A helical minibinder against a Cro/Cl family transcriptional regulator

The site on this gammaproteobacterial Cro/Cl family transcriptional regulator posed a mixed chemical problem. A hydrophobic patch of phenylalanine, isoleucine and leucine lay among lysine, arginine and glutamine side chains, so a binder had to cover nonpolar surface while accommodating its charged and polar neighbours.

Target sequence: MNTKQLKRAIFLAGGQTNLAKQVGLSQPYIWNWLNRDRCVPAEFVIPVCKATDWEVTPNQLRPDIYPNQSDGIPTKKSGKAA

Starting binder, 73 residues: SMTPIERFSKEIRKIAAKLVEKKDYAGAFRVMRKYADQISLRPIYDAASGNEDLIEVILDFALEMEEERRRNQ

All structures and outcomes here were computed predictions, and none was tested experimentally.

Initially, binder Leu41, Arg42 and Tyr45 on helix 3 and Ile58, Leu59 and Ala62 on helix 4 surrounded target Phe11. Each variant was made by editing the parent, meaning the best binder so far, and its edits were discarded unless it became the new parent.

1. The Glu52Asp, Leu59Ala, Ala62Leu variant was predicted to engage the target far less strongly than the parent did. On helix 4, Glu52 had formed a salt bridge with target Lys4, Leu59 had rested against target Lys7, Arg8 and Phe11, and Ala62 had touched the same ring. The variant could not be placed reliably. Alanine may have left a hollow beside Phe11 while leucine crowded it.

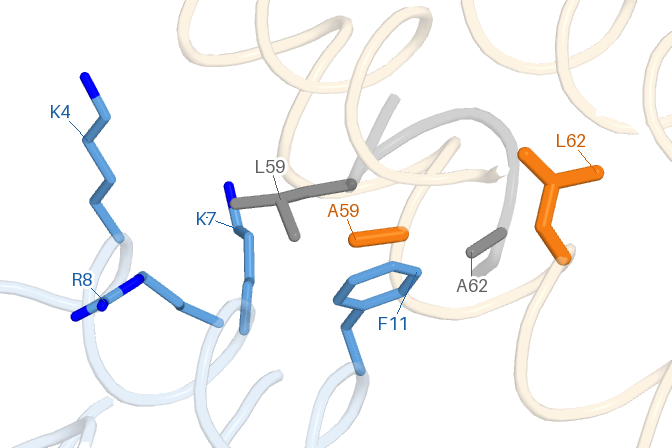
Leu59Ala and Ala62Leu near target Lys4, Lys7, Arg8 and Phe11, with old side chains gray, new ones orange and target residues blue. In every panel, a dashed line is a polar contact in that particular model; only those that persist from model to model count as bonds in the text.

2. With Arg42Met, Ala62Pro and Glu67His, affinity was expected to fall sharply. Arg42 had touched target Phe11 and paired with target Glu55, while Glu67 had hydrogen-bonded to target Trp31. No dependable complex emerged. Methionine cannot form a salt bridge, and proline probably distorted helix 4 where it met Phe11.

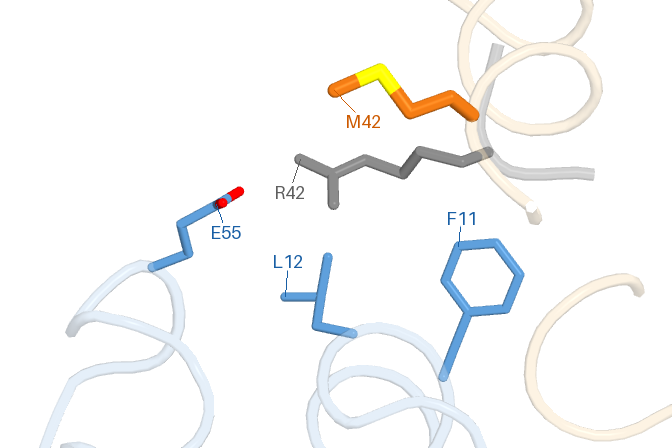
Arg42Met on the parent's pose, with target Phe11, Leu12 and Glu55.

3. For Glu52Thr, Ala62Ile and Leu63Ile, the computed verdict was a severely impaired binder. Leu63 had lain against target Lys7, Ile10 and Leu34, and the new contacts were uncertain. Threonine removed a charge facing target Lys4, and isoleucine at 62 may have crowded target Phe11. The new side chains all branch near the backbone, which may also have strained helix 4.

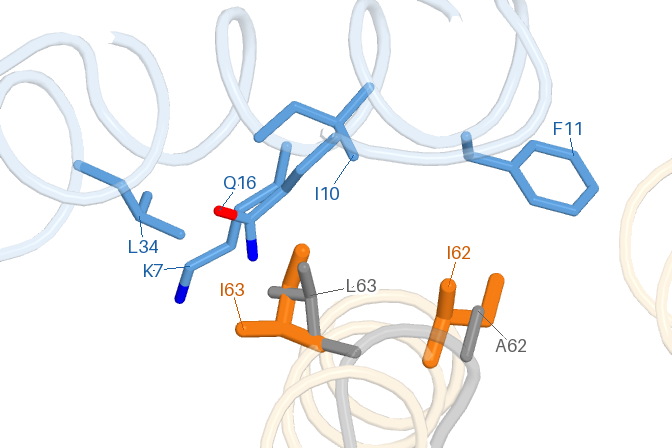
Leu63Ile and Ala62Ile with target Lys7, Ile10, Phe11 and Leu34.

4. Tyr45Glu, Glu52Gln and Arg70Thr drew a predicted call of far worse. Tyr45 had covered target Phe11 and Leu12 and hydrogen-bonded to target Arg8, while Arg70, late in helix 4, had leaned on target Gln27. The variant had no clear placement. Putting a carboxylate against nonpolar surface was a plausible cost, inseparable from the other edits.

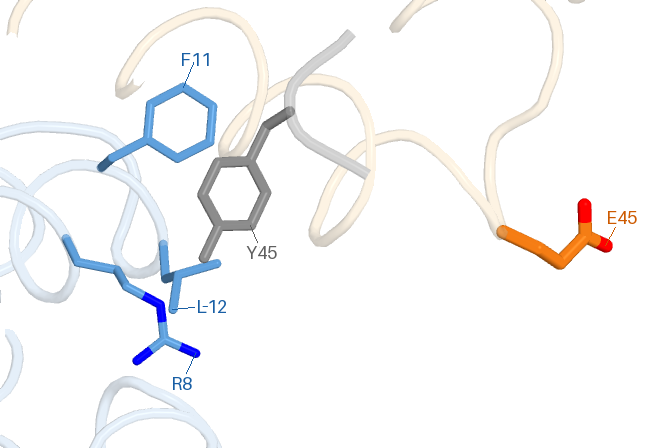
Tyr45Glu on the parent's pose, with target Arg8, Phe11 and Leu12.

5. The modelled affinity of the Leu41Ile, Arg42Val, Tyr45Trp variant came out far behind the parent's. These edits reshaped the face of helix 3 that had met target Phe11, and no trustworthy arrangement remained. Valine could not pair with target Glu55, and tryptophan may have been too large for tyrosine's place.

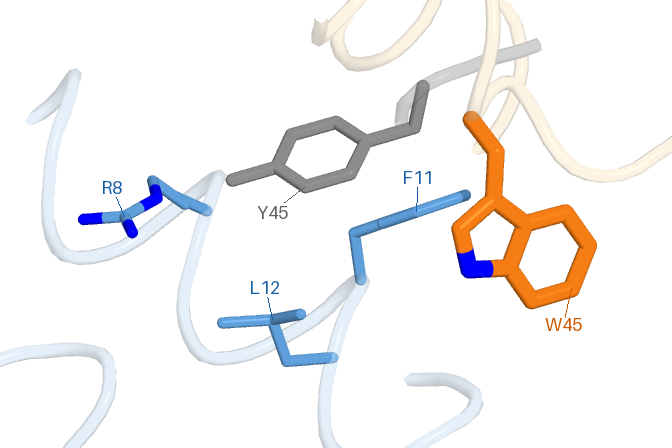
Tyr45Trp with target Arg8, Phe11 and Leu12.

6. The Glu52Asp, Glu66Gln, Glu67Trp variant was predicted to bind much less strongly than the parent. Glu66 on helix 4 had sat against target Gly15 and Gln16, hydrogen-bonding to the latter's backbone and side chain. The edits neutralized it, shortened the acid facing target Lys4 and replaced the partner of target Trp31 with a bulky ring. Without a reliable complex, the cause stayed unclear.

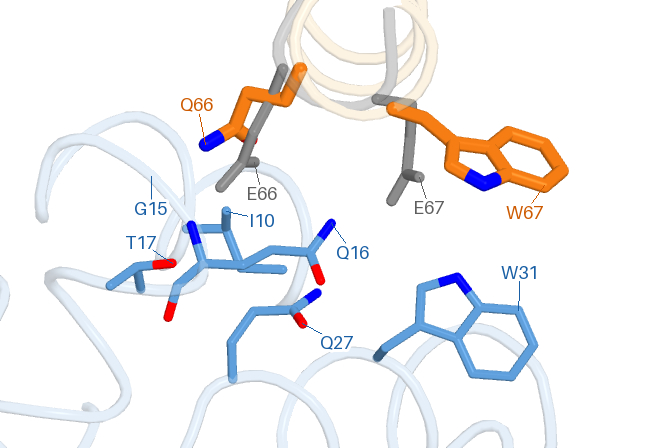
Glu66Gln and Glu67Trp with target Gly15, Gln16 and Trp31.

7. With Glu56Asn, Asp60Ile and Leu63Val, affinity was expected to drop steeply. On helix 4, Glu56 had formed a salt bridge with target Lys4, and Asp60 with target Lys7. The binder's position became uncertain, perhaps because those lysines lost acidic partners while valine reached less far toward target Ile10.

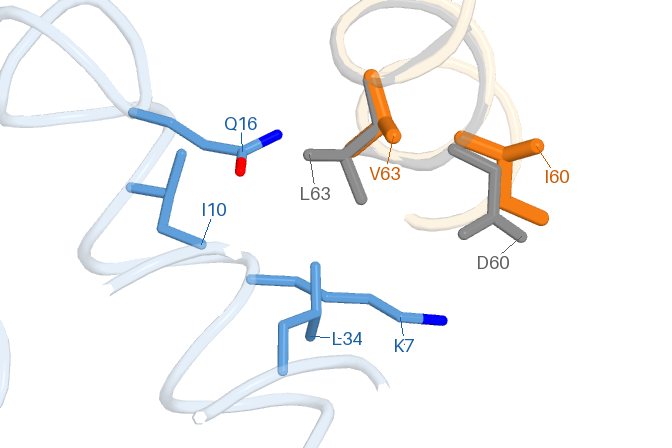
Leu63Val and Asp60Ile on the parent's pose, with target Lys7, Ile10 and Leu34.

8. For Tyr45Met, Leu59Glu and Arg70Gln, the predicted verdict was a greatly impaired binder. Tyr45 and Leu59 had both helped enclose target Phe11, and no convincing fit survived. Glutamate at 59 probably brought a charge into a spot shielded from water, while methionine lacked tyrosine's ring and hydroxyl.

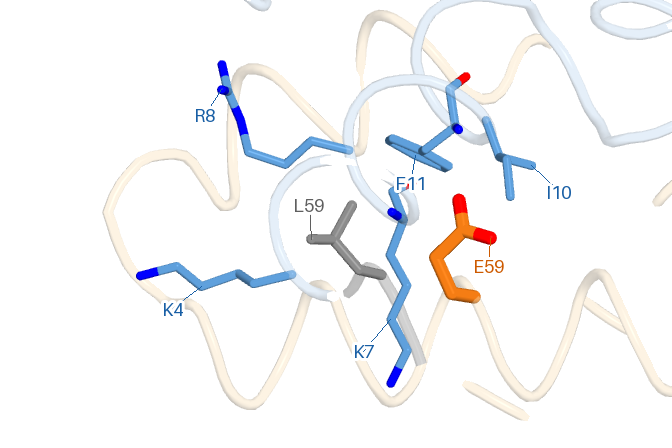
Leu59Glu with target Lys7, Arg8 and Phe11.

9. Glu52Gln, Glu66Gln and Arg70Lys drew a computed call of worse. Gln52 made a hydrogen bond to target Lys4 in place of the salt bridge. Gln66 still touched target Gly15 and bonded to the backbone of target Gln16, but lost its other contacts with that residue. Lys70 hydrogen-bonded to target Gln27, which apparently did not compensate for neutralizing the acids.

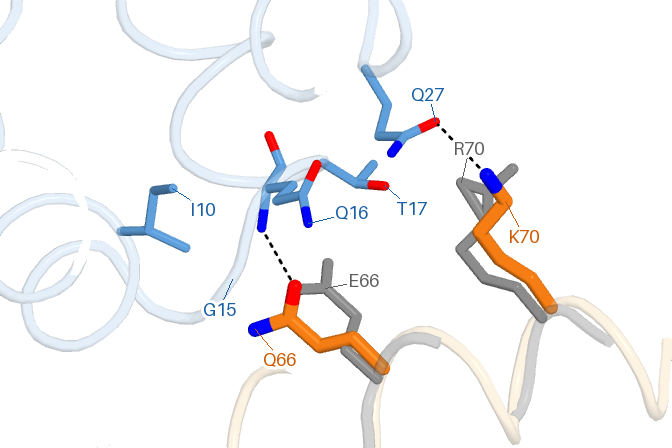
Glu66Gln and Arg70Lys with target Gly15, Gln16 and Gln27.

10. The predicted affinity of the Arg42Pro, Glu56Asp, Ala62Ser variant trailed the parent's by a wide margin. Proline removed the partner of target Glu55 and may have disturbed helix 3. Aspartate shortened the reach toward target Lys4, and serine added a hydroxyl where alanine had met target Phe11. The complex was too uncertain to show which mattered.

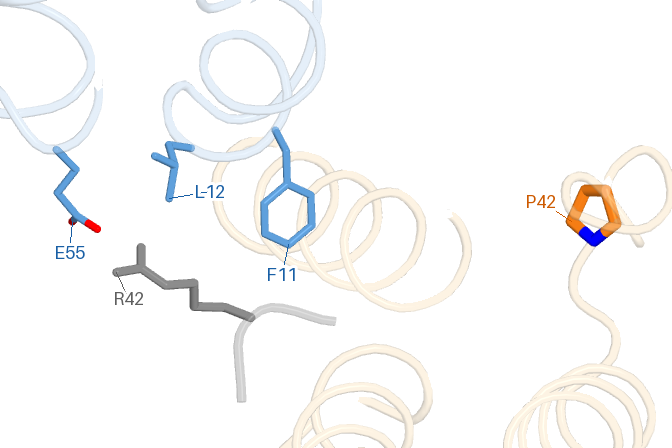
Arg42Pro on the parent's pose, with target Phe11, Leu12 and Glu55.

11. The Leu41Met, Glu66Gln, Glu67Arg variant was modelled as engaging the target less strongly than the parent. Met41 stayed on target Phe11. Gln66 lay against target Gly15 and Gln16 without the former hydrogen bonds, and Arg67 lost the bond to target Trp31. These losses may have outweighed a new salt bridge from binder Glu56 to target Lys7 and a hydrogen bond from binder Arg70 to target Thr17.

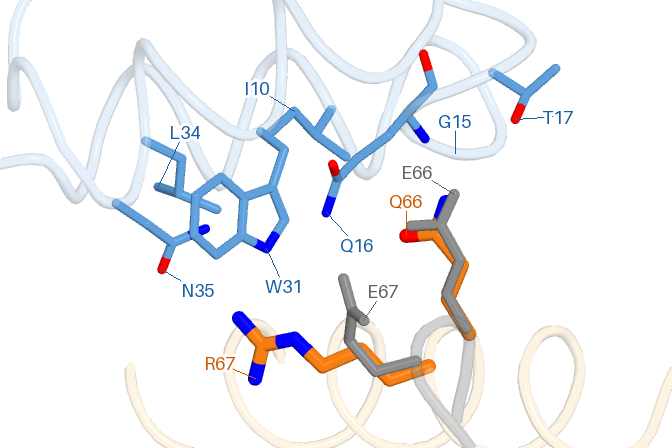
Glu66Gln and Glu67Arg with target Gly15, Gln16, Thr17 and Trp31.

12. With Tyr45His, Leu59Phe and Glu66Ser, affinity was expected to decrease greatly. No settled binding mode appeared. Phenylalanine may have overfilled leucine's space between target Lys7, Arg8 and Phe11, while histidine offered less nonpolar cover for target Leu12 and serine less reach toward target Gln16.

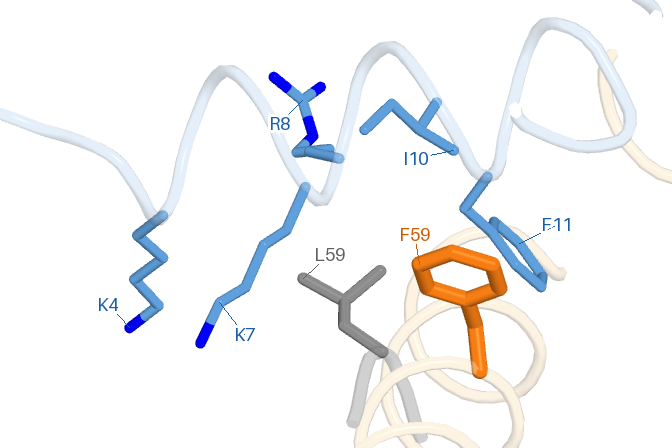
Leu59Phe on the parent's pose, with target Lys7, Arg8 and Phe11.

13. For Leu41Ile, Asp60Met and Glu66Ala, the computed verdict was a much poorer binder. The edits changed the branching beside target Phe11 and removed the carboxylates that had held target Lys7 and Gln16. Those polar losses may have contributed, though the variant's own contacts could not be established.

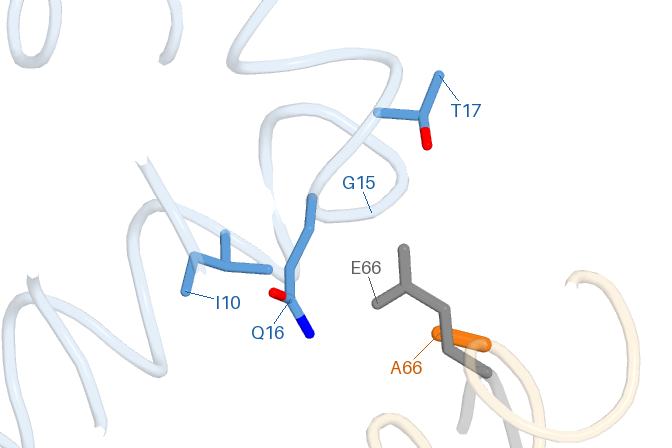
Glu66Ala on the parent's pose, with target Gly15, Gln16 and Thr17.

14. Tyr45Phe, Ile58Glu and Arg70Ala drew a predicted call of far worse. Phenylalanine lacked the hydroxyl for bonding to target Arg8, glutamate put a charge where Ile58 had met target Phe11, and alanine offered little to target Gln27. With the placement in doubt and the edits combined, the hydroxyl's own value remained unknown.

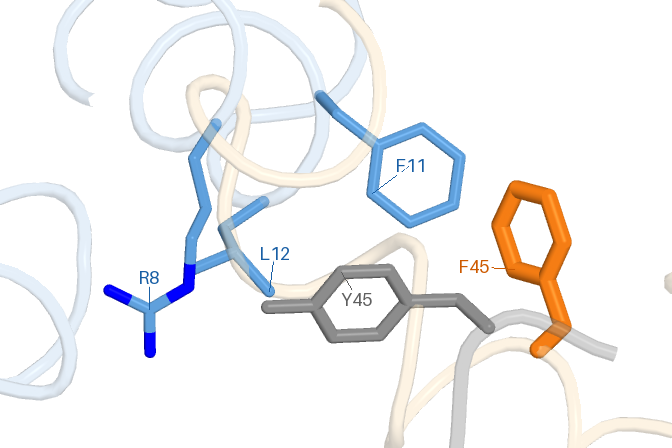
Tyr45Phe on the parent's pose, with target Arg8, Phe11 and Leu12.

15. The computed affinity of the Leu59Thr, Leu63Tyr, Arg70Glu variant came out far behind the parent's. The leucines had together covered target Lys7, Arg8, Ile10 and Phe11, and no credible interface replaced theirs. Threonine may have been too polar and tyrosine too bulky, while the charge beside target Gln27 was also reversed.

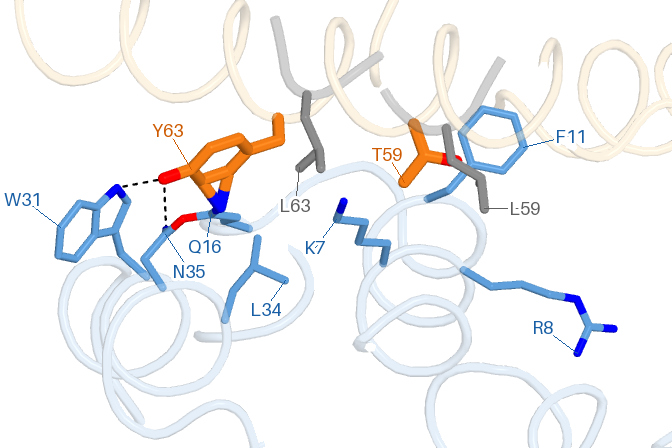
Leu63Tyr and Leu59Thr with target Lys7, Arg8, Phe11 and Leu34.

16. The Ala36Val, Ser40Pro, Leu59Val variant was predicted to engage the target more strongly than the parent did, and became the new parent. Val59 kept leucine's contacts with target Lys7, Arg8 and Phe11. Position 36 in helix 2 and position 40 in a loop made no lasting target contact before or after. The contacts therefore did not explain the gain, although proline may have stiffened the loop leading into helix 3.

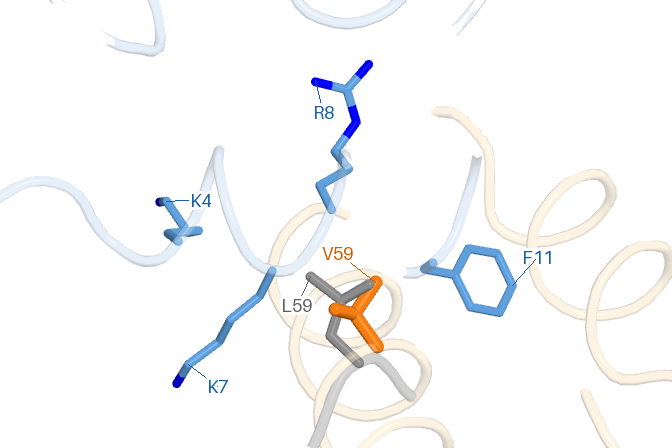
Leu59Val with target Lys4, Lys7, Arg8 and Phe11.

17. With Phe8Leu, Arg30Ala and Ala62Gly, affinity was expected to increase, and this variant became the parent. Binder positions 8 and 30, in helices 1 and 2, stayed off the interface, and Gly62 only grazed target Phe11. Binder Arg42 lost contact with that ring, Leu63 left target Leu34, and Glu66 lost a hydrogen bond to target Gln16. Glycine may have given the ring room to settle, but the contacts showed no clear cause, and the other edits could have contributed.

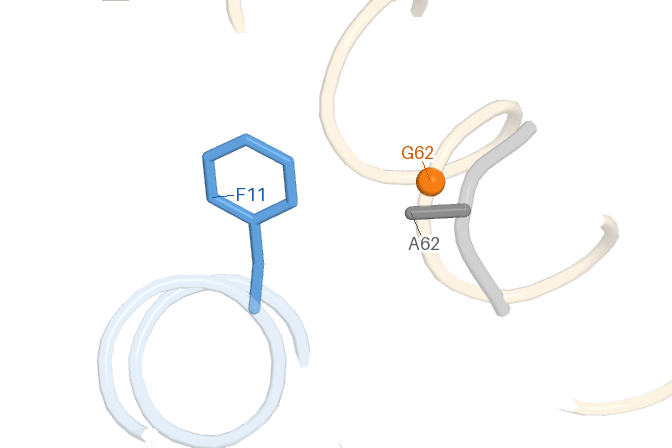
Ala62Gly with target Phe11.

18. For Arg42His, Val59Ile and Arg70Asn, the predicted verdict was a badly impaired binder. In the parent, Arg42 had touched target Leu12 and paired with target Glu55, while Arg70 had met target Gln27. The variant's fit was unresolved. The shorter replacements probably could not keep those contacts, and isoleucine may have suited the space beside target Phe11 less well than valine.

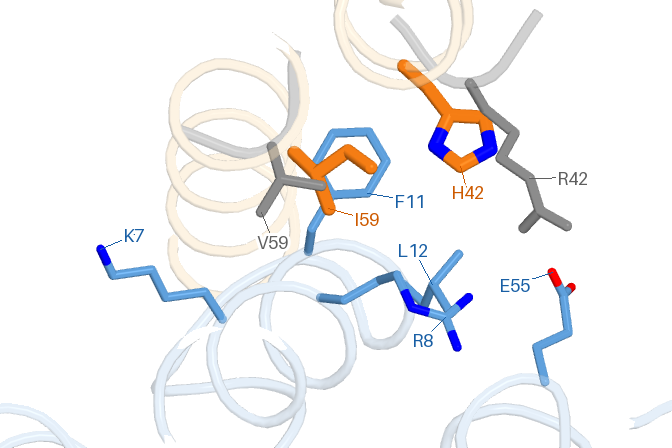
Val59Ile and Arg42His on the parent's pose, with target Phe11, Leu12 and Glu55.

19. Lys14Glu, Met32Leu and Glu67Ala drew a computed call of no appreciable difference, so the parent stayed. None of these positions, in helices 1, 2 and 4, contacted the target steadily before or after. Glu67 had already lost its bond to target Trp31, which may explain why alanine was tolerated. Binder Arg70 also parted from target Gln27 without evident cost.

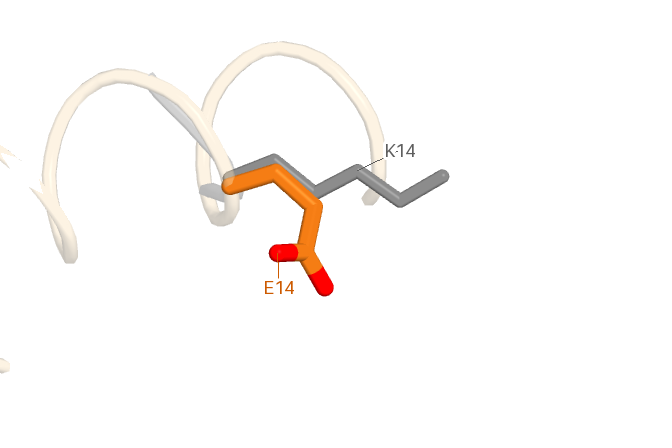
Lys14Glu, with no target residue near enough to draw.

The best design overall was variant 17, predicted to bind far better than the start. It carried Phe8Leu, Arg30Ala, Ala36Val, Ser40Pro, Leu59Val and Ala62Gly.

Final sequence: SMTPIERLSKEIRKIAAKLVEKKDYAGAFAVMRKYVDQIPLRPIYDAASGNEDLIEVIVDFGLEMEEERRRNQ

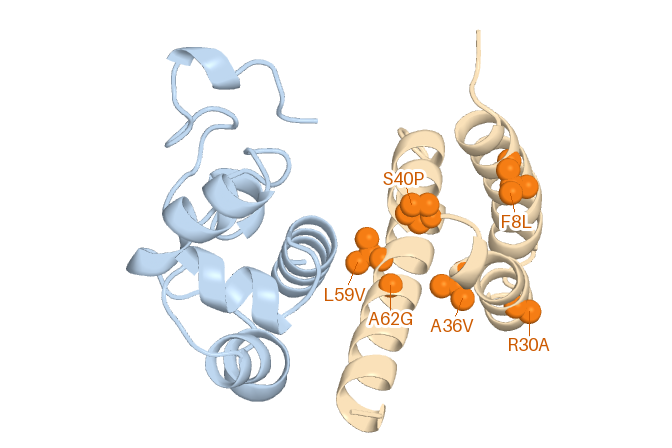
The final complex, with the target pale blue, the binder pale orange and side chains that differ from the start as orange spheres.

The predictions favored a nonpolar cradle for target Phe11, built from binder Leu41, Tyr45, Ile58, Val59 and Leu63. The best designs had valine or leucine at 59, glycine or alanine at 62, and a tyrosine at 45 that also covered target Leu12 and hydrogen-bonded to target Arg8. Around this core they favored complementary charges, with binder Arg42 pairing with target Glu55, Asp60 pairing with target Lys7, and Glu56 lying against target Lys4. At the edge, binder Glu66 met target Gly15 and was replaced only in poorer variants, whereas the Glu67 side chain and the contact from Arg70 to target Gln27 seemed dispensable by the end.

Because edits always came in groups, each preference remained an inference. On that footing, the predictions favored avoiding charged or polar replacements in the cradle, larger rings at 45, aromatic residues at 59 or 63, anything bigger than alanine at 62, proline within the contacting helices, and removal of the acids facing the target's lysines.